# Mutating a nanobody against rice phosphopantothenate--cysteine ligase 2

A helical methionine, with alanines and a leucine nearby, gives a nonpolar character to one part of this site on phosphopantothenate--cysteine ligase 2 from Oryza sativa subsp. japonica. Aspartates and arginines make up much of the rest. All structures and binding changes described here are computational predictions, not observations.

Target sequence: MAADPTTGGGEAESFFRAAPPLRDQDRVAGDLADFVARHSGSGGGGRLAGVVCVTSGGTTVPLEQRCVRYIDNFSSGQRGAASTEYFLKAGYAVIFIYRRGSKQPYCRFLPEDSFLDLFELGEESDIQVPESHAAVVKTAIRNYRKAIDEGLLLKLPFTTIFEYLQLLQMVGTAMNCLGRQGMFYLAAAVSDFYVPWESMAKHKIESASGPLNMQLNQVPKMLFILRKQWAPSAFCVSFKLETDPDILLQKAEAALRKYGMNVVVANELANYKDVVVMVTSNGRTTVRRPSKEDDVEEQLIDLLVEMHSEHIMQLNQDVHKLT

Starting nanobody, 119 residues: EVQLVESGGGVVQPGGSLRLSCAASGFTFSTYALYWYRQAAGIERELIASIYRGGSTNYVDSVKGRFTISRDNSENTMYLQMNSLRAEDTGLYYCATPYWLSGKWEDYWGQGTLVTVSS

Predicted structure:
Amino acid sequence: MAADPTTGGGEAESFFRAAPPLRDQDRVAGDLADFVARHSGSGGGGRLAGVVCVTSGGTTVPLEQRCVRYIDNFSSGQRGAASTEYFLKAGYAVIFIYRRGSKQPYCRFLPEDSFLDLFELGEESDIQVPESHAAVVKTAIRNYRKAIDEGLLLKLPFTTIFEYLQLLQMVGTAMNCLGRQGMFYLAAAVSDFYVPWESMAKHKIESASGPLNMQLNQVPKMLFILRKQWAPSAFCVSFKLETDPDILLQKAEAALRKYGMNVVVANELANYKDVVVMVTSNGRTTVRRPSKEDDVEEQLIDLLVEMHSEHIMQLNQDVHKLT
Amino acid sequence: EVQLVESGGGVVQPGGSLRLSCAASGFTFSTYALYWYRQAAGIERELIASIYRGGSTNYVDSVKGRFTISRDNSENTMYLQMNSLRAEDTGLYYCATPYWLSGKWEDYWGQGTLVTVSS
């Protein structure tokens, strides 16, 4: 049963109070403050697109404070990584909150278990990229360096549900100053339950004691808090994945209303790479990739950027009419 | 306790120069961006210059080429070198930094230092 969004504030405070400190918090906060300041208001007429927070990969739930074991809410991070590339192409600055080890922007082509296949020894033992990969690698390097060196991509890693939600809180509240120019693209697979940090065993749990009984608390529904408290003017996109297509769109529409999302992207497990359905208050839009060589994310992001632009312009039109 | 203290303001003739300082304490200075704002009488504070933790800078058009922001992380001090001052530069100058504490972003401000440009 989903948590009641109207009561999530107190649960959120309890969650953060029970969480361990965020690793490298001051450095992360400094990087984020710089990034948001660089992209707020100061660019003038030259930056019309926006700033998007993309979440990617899956969270873990540690079972011990010195974590040997955890529950994993797996996601490869493909959607978040691909979407980030298309947002950057569309002129967005991107804050990429990602699971350590997940797919990365511009690096989706890399072989997971055969990384050295991208390299060969040339004459005099020089390290080279084989001709079969050279064009793809060169393009990836150019795009990545441009995004980083121009300050358009900020990467914030997580592993645990605690780190994820602490980063989301920091980013969500920081992006509030962007108003309607901020977007949230929440593609990460987020755990529904967690073990409060103070309640964890400090050391490895012994298996010889028989069945393990654990009490898990529900993770607060941070979509409601993000939408209502942290960044209420931002354009918010969330994802819904189901195996049953008959109930998928109903659940996506319910989530849209319940959390006040601007878009809920509905996915069927069987074909989520090929087709998605964008659910809005105005209806449903099916997005289908032209071939298996294409990314469904290309058209999805194009449509989201268009909708976000309209979201921004509605405020501007209202201000203009009042004058 | 986060503290920002400005100094170096004064009275100067048009075309003159001043150097403002902002001494910081109570936080890890090198990890945060720092800003200069100015406020003329009856007007809201205006951001005029930014310096980011990596040393890059940004300026509003009205001060580009005349003002230079810098920082010295070893002295926990930010500076604003103001050249070719004009009457419209008159105002109270503040340094500021955002800081993340206990689930919130807080803006910390100095008390300001007065710059008067008059003939």
């Amino acid at each position: 049963m989903a948590a009641d969004p109207t009561t999530g504030g107190g649960e959120a405070e309890s969650f953060f109070r029970a969480a361990p400190p965020l690793r490298d918090q001051d450095r992360v906060a400094g990087d984020l403050a710089d990034f948001v300041a660089r992209h707020s208001g100061s660019g003038g007429g030259g930056r019309l697109a926006g700033v998007v927070c993309v979440t990617s990969g899956g969270t873990t739930v540690p079972l011990e404070q010195r974590c040997v074991r955890y529950i994993d809410n797996f996601s490869s991070g493909q959607r978040g990584a691909a979407s980030t590339e298309y947002f950057l192409k569309a002129g967005y600055a991107v804050i990429f909150i990602y699971r350590r080890g997940s797919k990365q922007p511009y690096c989706r082509f890399l072989p997971e278990d055969s990384f050295l296949d991208l390299f060969e020894l040339g004459e005099e033992s020089d390290i080279q990229v084989p001709e079969s990969h050279a064009a793809v690698v060169k393009t990836a390097i150019r795009n990545y360096r441009k995004a980083i060196d121009e300050g358009l991509l900020l990467k914030l890693p997580f592993t645990t549900i605690f780190e994820y939600l602490q980063l989301l809180q920091m980013v969500g509240t920081a992006m509030n100053c962007l108003g309607r120019q901020g977007m949230f693209y929440l593609a990460a697979a987020v755990s529904d339950f967690y073990v409060p940090w103070e309640s964890m065993a400090k050391h490895k749990i012994e298996s010889a004691s028989g069945p393990l009984n654990m009490q898990l608390n529900q993770v607060p529904k941070m979509l409601f808090i993000l939408r209502k408290q942290w960044a209420p003017s931002a354009f918010c996109v969330s994802f819904k994945l189901e195996t049953d297509p008959d109930i998928l769109l109903q659940k996506a529409e319910a989530a849209l209303r319940k959390y006040g999302m601007n878009v809920v992207v509905a996915n069927e497990l069987a074909n989520y790479k090929d087709v998605v359905v964008m659910v809005t208050s105005n209806g449903r839009t099916t997005v289908r990739r032209p071939s298996k060589e294409d990314d469904v994310e290309e058209q999805l992001i194009d449509l989201l950027v268009e909708m976000h632009s309209e979201h921004i312009m509605q405020l501007n039109q209202d201000v203009h009419k009042l004058t | 306790e986060v503290q920002l203290v400005e100094s170096g303001g004064g009275v100067v003739q048009p075309g003159g120069s001043l150097r403002l300082s902002c001494a910081a304490s109570g936080f890890t200075f090198s990890t945060y961006a720092l800003y200069w704002y100015r406020q003329a009488a009856g007007i809201e504070r205006e951001l005029i210059a930014s310096i980011y933790r990596g040393g890059s800078t940004n300026y509003v058009d009205s001060v580009k080429g005349r003002f230079t922001i810098s920082r010295d992380n070893s002295e926990n001090t930010m500076y604003l070198q103001m050249n070719s001052l004009r009457a419209e530069d008159t105002g109270l100058y503040y340094c500021a930094t955002p800081y993340w504490l206990s689930g919130k972003w807080e803006d910390y401000w100095g008390q300001g230092t007065l710059v008067t440009v008059s003939s």

Numbering is sequential along each chain and follows no antibody scheme. In the starting binder, W100 and W105 of CDR3 both meet that methionine, target M170. Binder Y32 of CDR1 lies against target A29 and G30, while CDR2 faces target D31, D34 and R38. Each candidate is made from, and compared with, the best design so far, called the parent.

1. Swapping in S56->D, N58->Y and W105->Y is predicted to weaken binding. In the parent, S56 hydrogen-bonds to target R38, N58 has no stable partner, and W105 lies against target A29, L32, A33, M170, T173 and A174. The candidate cannot be placed reliably, so its own contacts offer no explanation. The parent stays.

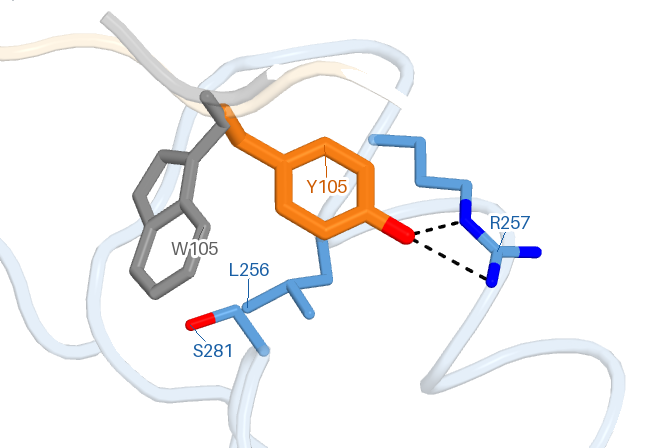
W105->Y near target L256, R257 and S281, with the parent superposed on the new pose (old side chain gray, new orange, target blue). Throughout, dashed lines are the polar contacts of just the one model drawn; the text counts only contacts that most of the models share.

2. Against the parent, S56->Y, W105->Y and E106->T are predicted to give a poorer binder. Binder E106 makes no lasting contact, so disturbing the hydrogen bond at 56 or the packing at 105 seems the likelier cause. The new pose is uncertain, and the set is dropped.

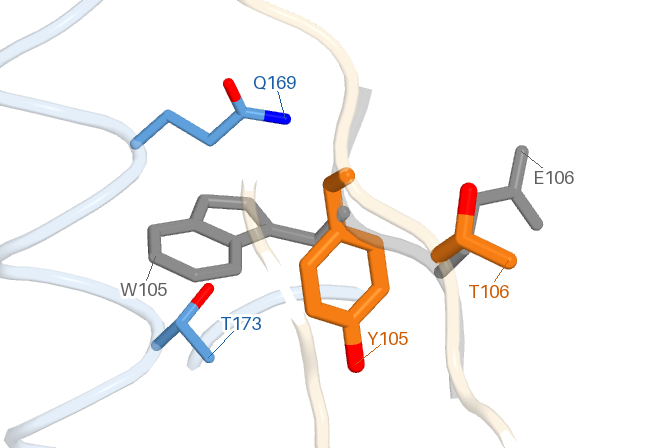
W105->Y and E106->T near target Q169 and T173, with the parent superposed.

3. The computed effect of N58->K with W105->Y is affinity-reducing. Of these binder residues, only W105 engages the target in the parent, adding hydrogen bonds with target T173 and the M170 backbone to its packing. Suspicion therefore falls on the lost indole, though no dependable pose confirms this. Neither mutation is kept.

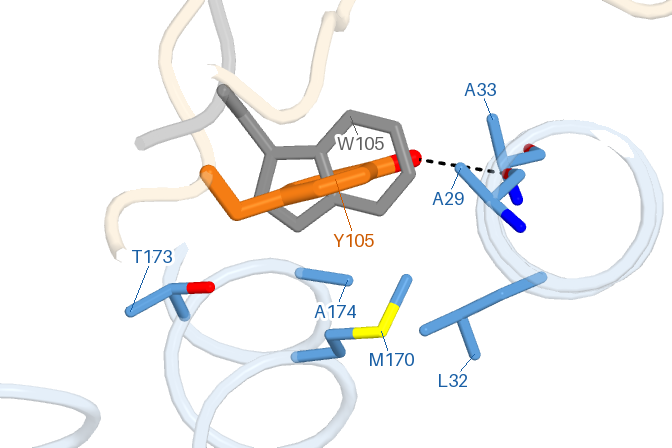
W105->Y among target A29, L32, A33, M170, T173 and A174.

4. For Y32->K, the predicted binding verdict is unfavorable. The parent's ring covers target A29 and G30, small residues that leave a flat patch on the helix. A flexible, charged lysine presumably covers it less well, although the new placement is unreliable. Tyrosine stays.

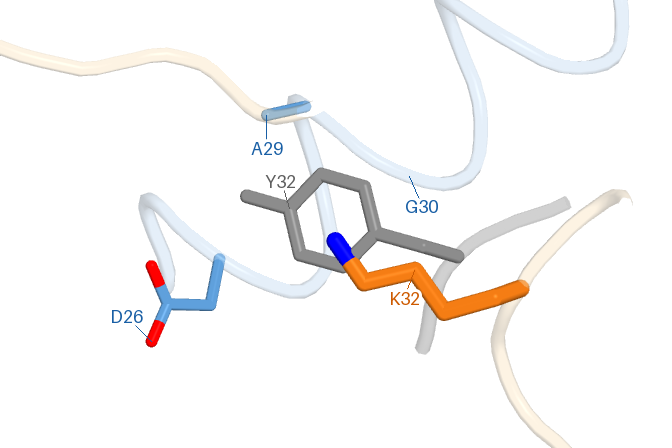
Y32->K beside target D26, A29 and G30.

5. With T31->R, A33->V and P98->L, the binder is expected to bind far more avidly. Binder T31 only grazes target D26 and G30, whereas R31 forms a salt bridge with target D31 and rests against G30 and R27, despite the latter's like charge. Binder V33 turns a glancing contact with target D34 into packing against D34 and A37, while binder L98 gives up a faint touch on target A33. Binder T28 and Y32 also gain hydrogen bonds to target D26. CDR1 probably drives the gain, though no mutation is isolated. This candidate becomes the parent.

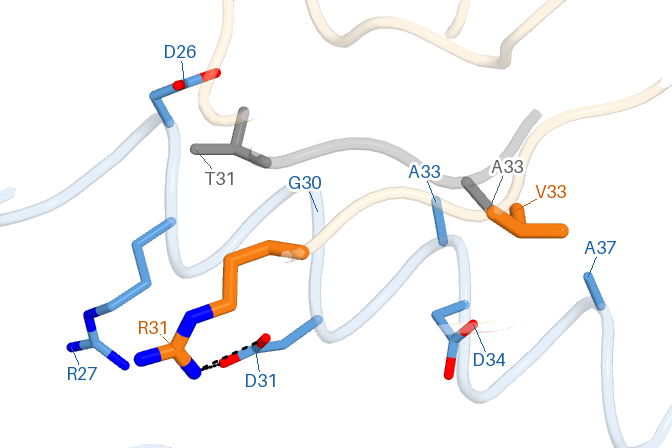
T31->R and A33->V with target D26, R27, G30, D31, A33, D34 and A37.

6. Introducing V33->A, L101->T and W105->Y leaves a much weaker binder in the prediction. Binder L101 has no stable partner, but the other mutations shrink side chains that meet target D34 and A37 and the patch around target M170. Packing may suffer in both places, though the pose is unresolved. The parent is retained.

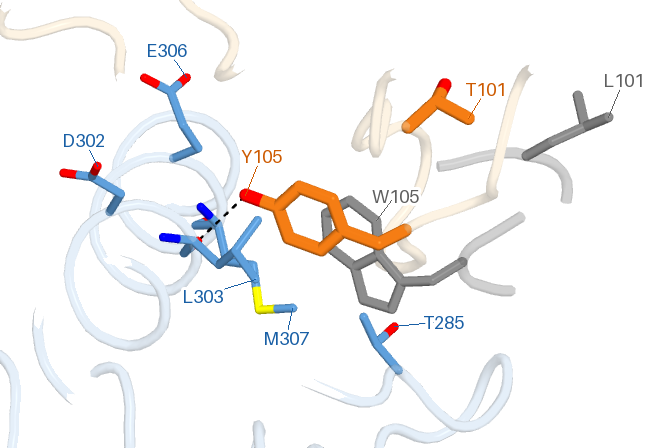
W105->Y and L101->T near target T285, D302, L303, E306 and M307, with the parent superposed.

7. Relative to the parent, R31->D, V33->K, G103->T and W105->V are predicted to make a far poorer binder. No trustworthy pose emerges. In the parent's geometry, aspartate would face the like-charged target D31, lysine would replace compact packing, valine would cover less than the indole, and threonine might crowd target Q169. Any of these could contribute, and all are discarded.

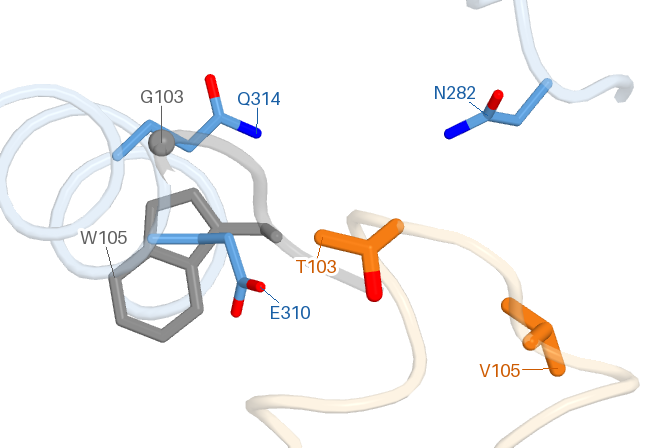
W105->V and G103->T near target N282, E310 and Q314, with the parent superposed.

8. Together, S30->D, G54->E, L98->P, L101->T and W105->Y are modelled as affinity-enhancing. The restored binder P98 now rests on target A33. Binder Y105 keeps most of the tryptophan's packing, but leaves target T173 and hydrogen-bonds to the backbone of target A29 instead of M170. Binder positions 30, 54 and 101 remain without lasting contacts, and the binder's R53 backbone loses a hydrogen bond to target R38. Tyrosine is thus acceptable at 105 in this setting, although the contacts do not single out a cause for the gain. The whole set is carried forward.

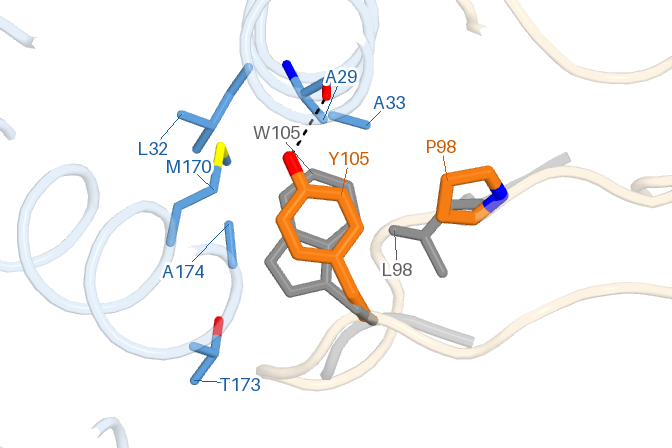
W105->Y and L98->P with target A29, L32, A33, M170, T173 and A174.

9. For G55->K, N58->K, T101->V and S102->E, the computed verdict is slightly favorable. None of these positions holds a stable contact in the parent, and afterwards only binder K58 does, reaching target G43. Lysine's length may account for the small gain, though the altered charges could also matter. This is the new parent.

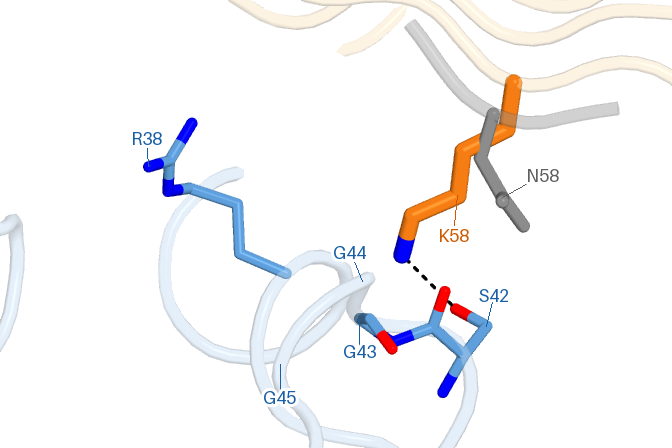
N58->K near target R38, S42, G43, G44 and G45.

10. With T28->H, V33->G, Y52->W and Y105->L, the binder is predicted to bind much less avidly. Every replaced residue has an interface role: binder T28 hydrogen-bonds to target D26, binder V33 and Y52 both meet target D34 and A37, and binder Y105 spans target A29 and M170. The candidate's position is too uncertain to apportion the loss, and the parent stands.

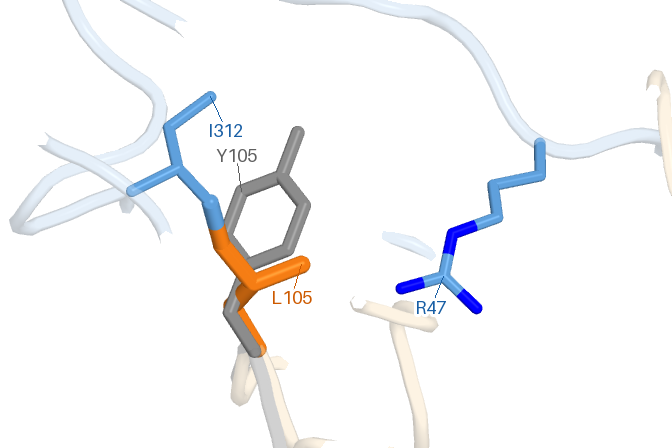
Y105->L near target R47 and I312, with the parent superposed.

11. Swapping in V101->T and E102->G is predicted to leave an about equally good binder. Neither CDR3 residue engages the target steadily in the parent, and the new G102 merely brushes target Q169. Such peripheral positions plausibly tolerate varied chemistry. The parent is unchanged.

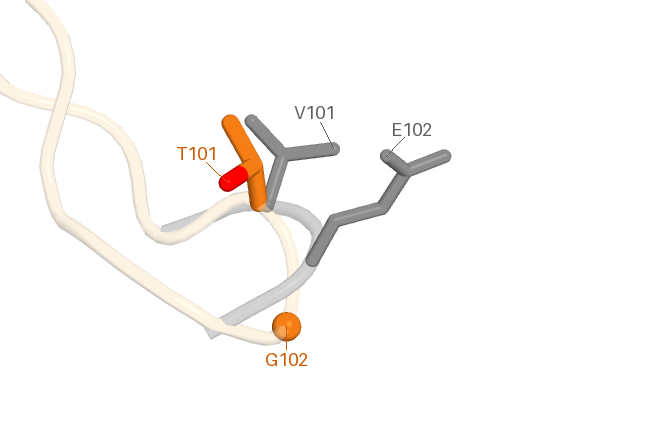
E102->G and V101->T, with no target residue near enough to draw.

12. Against the parent, F27->N and W100->L are expected to yield a far poorer binder. Binder W100 lies across target Q25, A29, Q169 and M170, a surface that leucine probably cannot span. Binder F27 scarcely reaches target D26, but an aromatic residue here commonly supports the CDR1 fold. Without a reliable pose, either explanation remains possible. Both mutations are rejected.

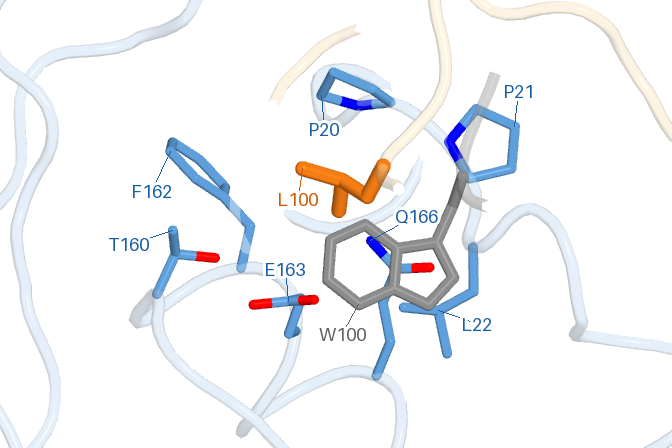
W100->L near target P20, P21, L22, F162 and Q166, with the parent superposed.

13. The combination V101->K, K104->E and Y105->W is computed to be roughly affinity-neutral. Binder W105 trades the tyrosine's hydrogen bond to the target A29 backbone for bonds to target T173 and the M170 backbone. Meanwhile binder W100 loses its packing against target A29, and binder positions 101 and 104 stay unengaged. Gains and losses may cancel, and the parent remains.

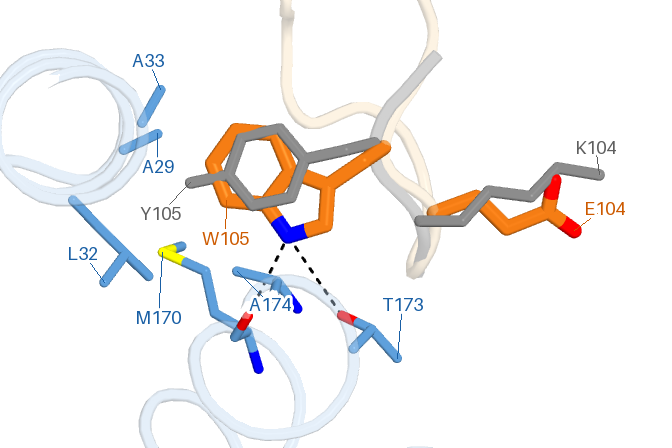
Y105->W and K104->E with target A29, L32, A33, M170, T173 and A174.

14. For D30->S, V101->K and K104->T, the predicted verdict is essentially neutral. These binder positions lack stable contacts in the parent, and the new T104 only skims target T173. Charge changes at the margin appear to matter little here, and none is adopted.

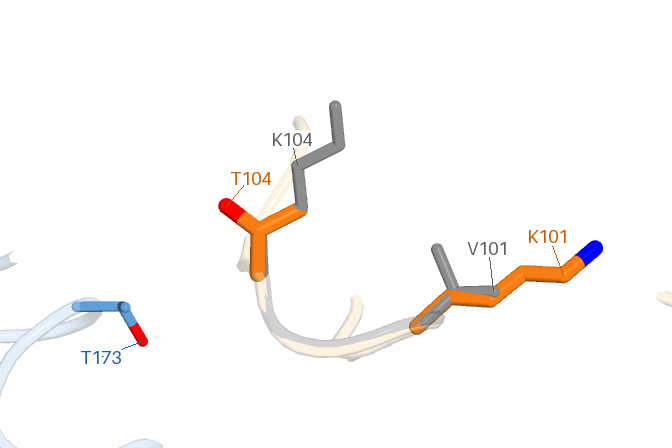
K104->T and V101->K with target T173.

15. With S50->A, Y52->F, S56->T, V101->K and Y105->W, the binder is expected to bind slightly more avidly. Binder T56 hydrogen-bonds to target R38, which the parent's serine hardly reaches. Binder F52 preserves the packing against target D34, A37 and R38, suggesting that the hydroxyl is dispensable. Binder W105 recovers its hydrogen bonds, binder W100 again leaves target A29, and binder A50 and K101 have no stable partners. Because these CDR3 mutations also occur in the neutral candidate 13, CDR2 is the more plausible source of the gain. The set is carried forward.

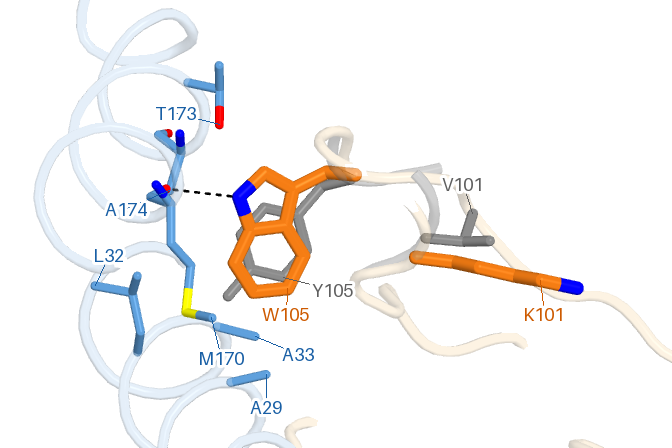
Y105->W and V101->K with target A29, L32, A33, M170, T173 and A174.

16. Introducing F27->N and T28->R is predicted to leave a much weaker binder. Binder R28 replaces the threonine's hydrogen bonds to target D26 with a salt bridge and packing, while binder N27 loses a marginal contact there. Binder Y32 loses packing and a hydrogen bond with target D26, and binder R31 comes off target G30. New hydrogen bonds, from binder V33 to target D34 and binder K58 to the target A37 and S40 backbones, apparently cannot offset a loosened CDR1. The parent is kept.

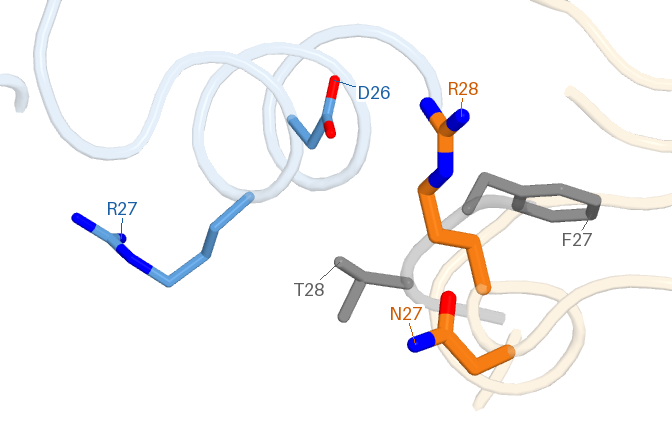
T28->R and F27->N beside target D26 and R27.

Candidate 15 is the best design overall. Its interface is modelled with confidence, and it is predicted to bind far better than the starting nanobody.

Final sequence: EVQLVESGGGVVQPGGSLRLSCAASGFTFDRYVLYWYRQAAGIERELIAAIFREKTTKYVDSVKGRFTISRDNSENTMYLQMNSLRAEDTGLYYCATPYWKEGKWEDYWGQGTLVTVSS

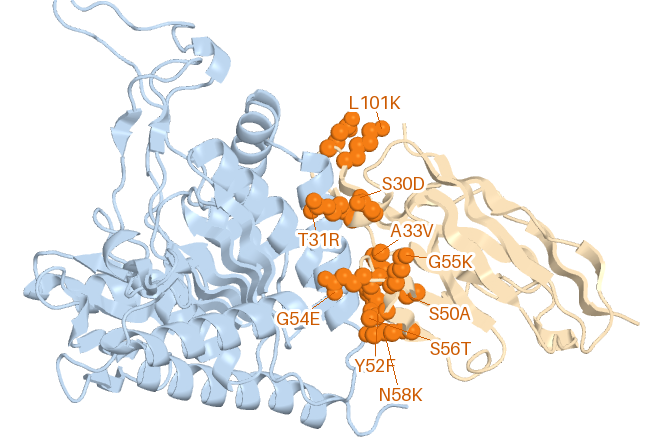
The final complex, with the target pale blue, the binder pale orange, and side chains that differ from the start as orange spheres.

The predictions favor a binder whose CDR1 closely follows the target helix: threonine at 28 to hydrogen-bond with target D26, arginine at 31 to pair with target D31, tyrosine at 32 over target A29 and G30, and valine at 33 against target D34 and A37. In CDR2 they favor phenylalanine or tyrosine at 52, with the unvaried R53 also pairing with target D31, and T56 and K58 offering hydrogen bonds to target R38. In CDR3 they favor broad rings around target M170, namely tryptophan at 100 and tryptophan or, in some settings, tyrosine at 105, while binder P98 rests on target A33.

Binder positions 30, 101, 102 and 104 appear tolerant. The predictions disfavor lysine at 32, and combinations that replace F27 or T28, reverse the charge at 31, shrink V33, or put aliphatic residues at 100 or 105. Only Y32->K is tested alone, so the other preferences remain inferences from grouped mutations.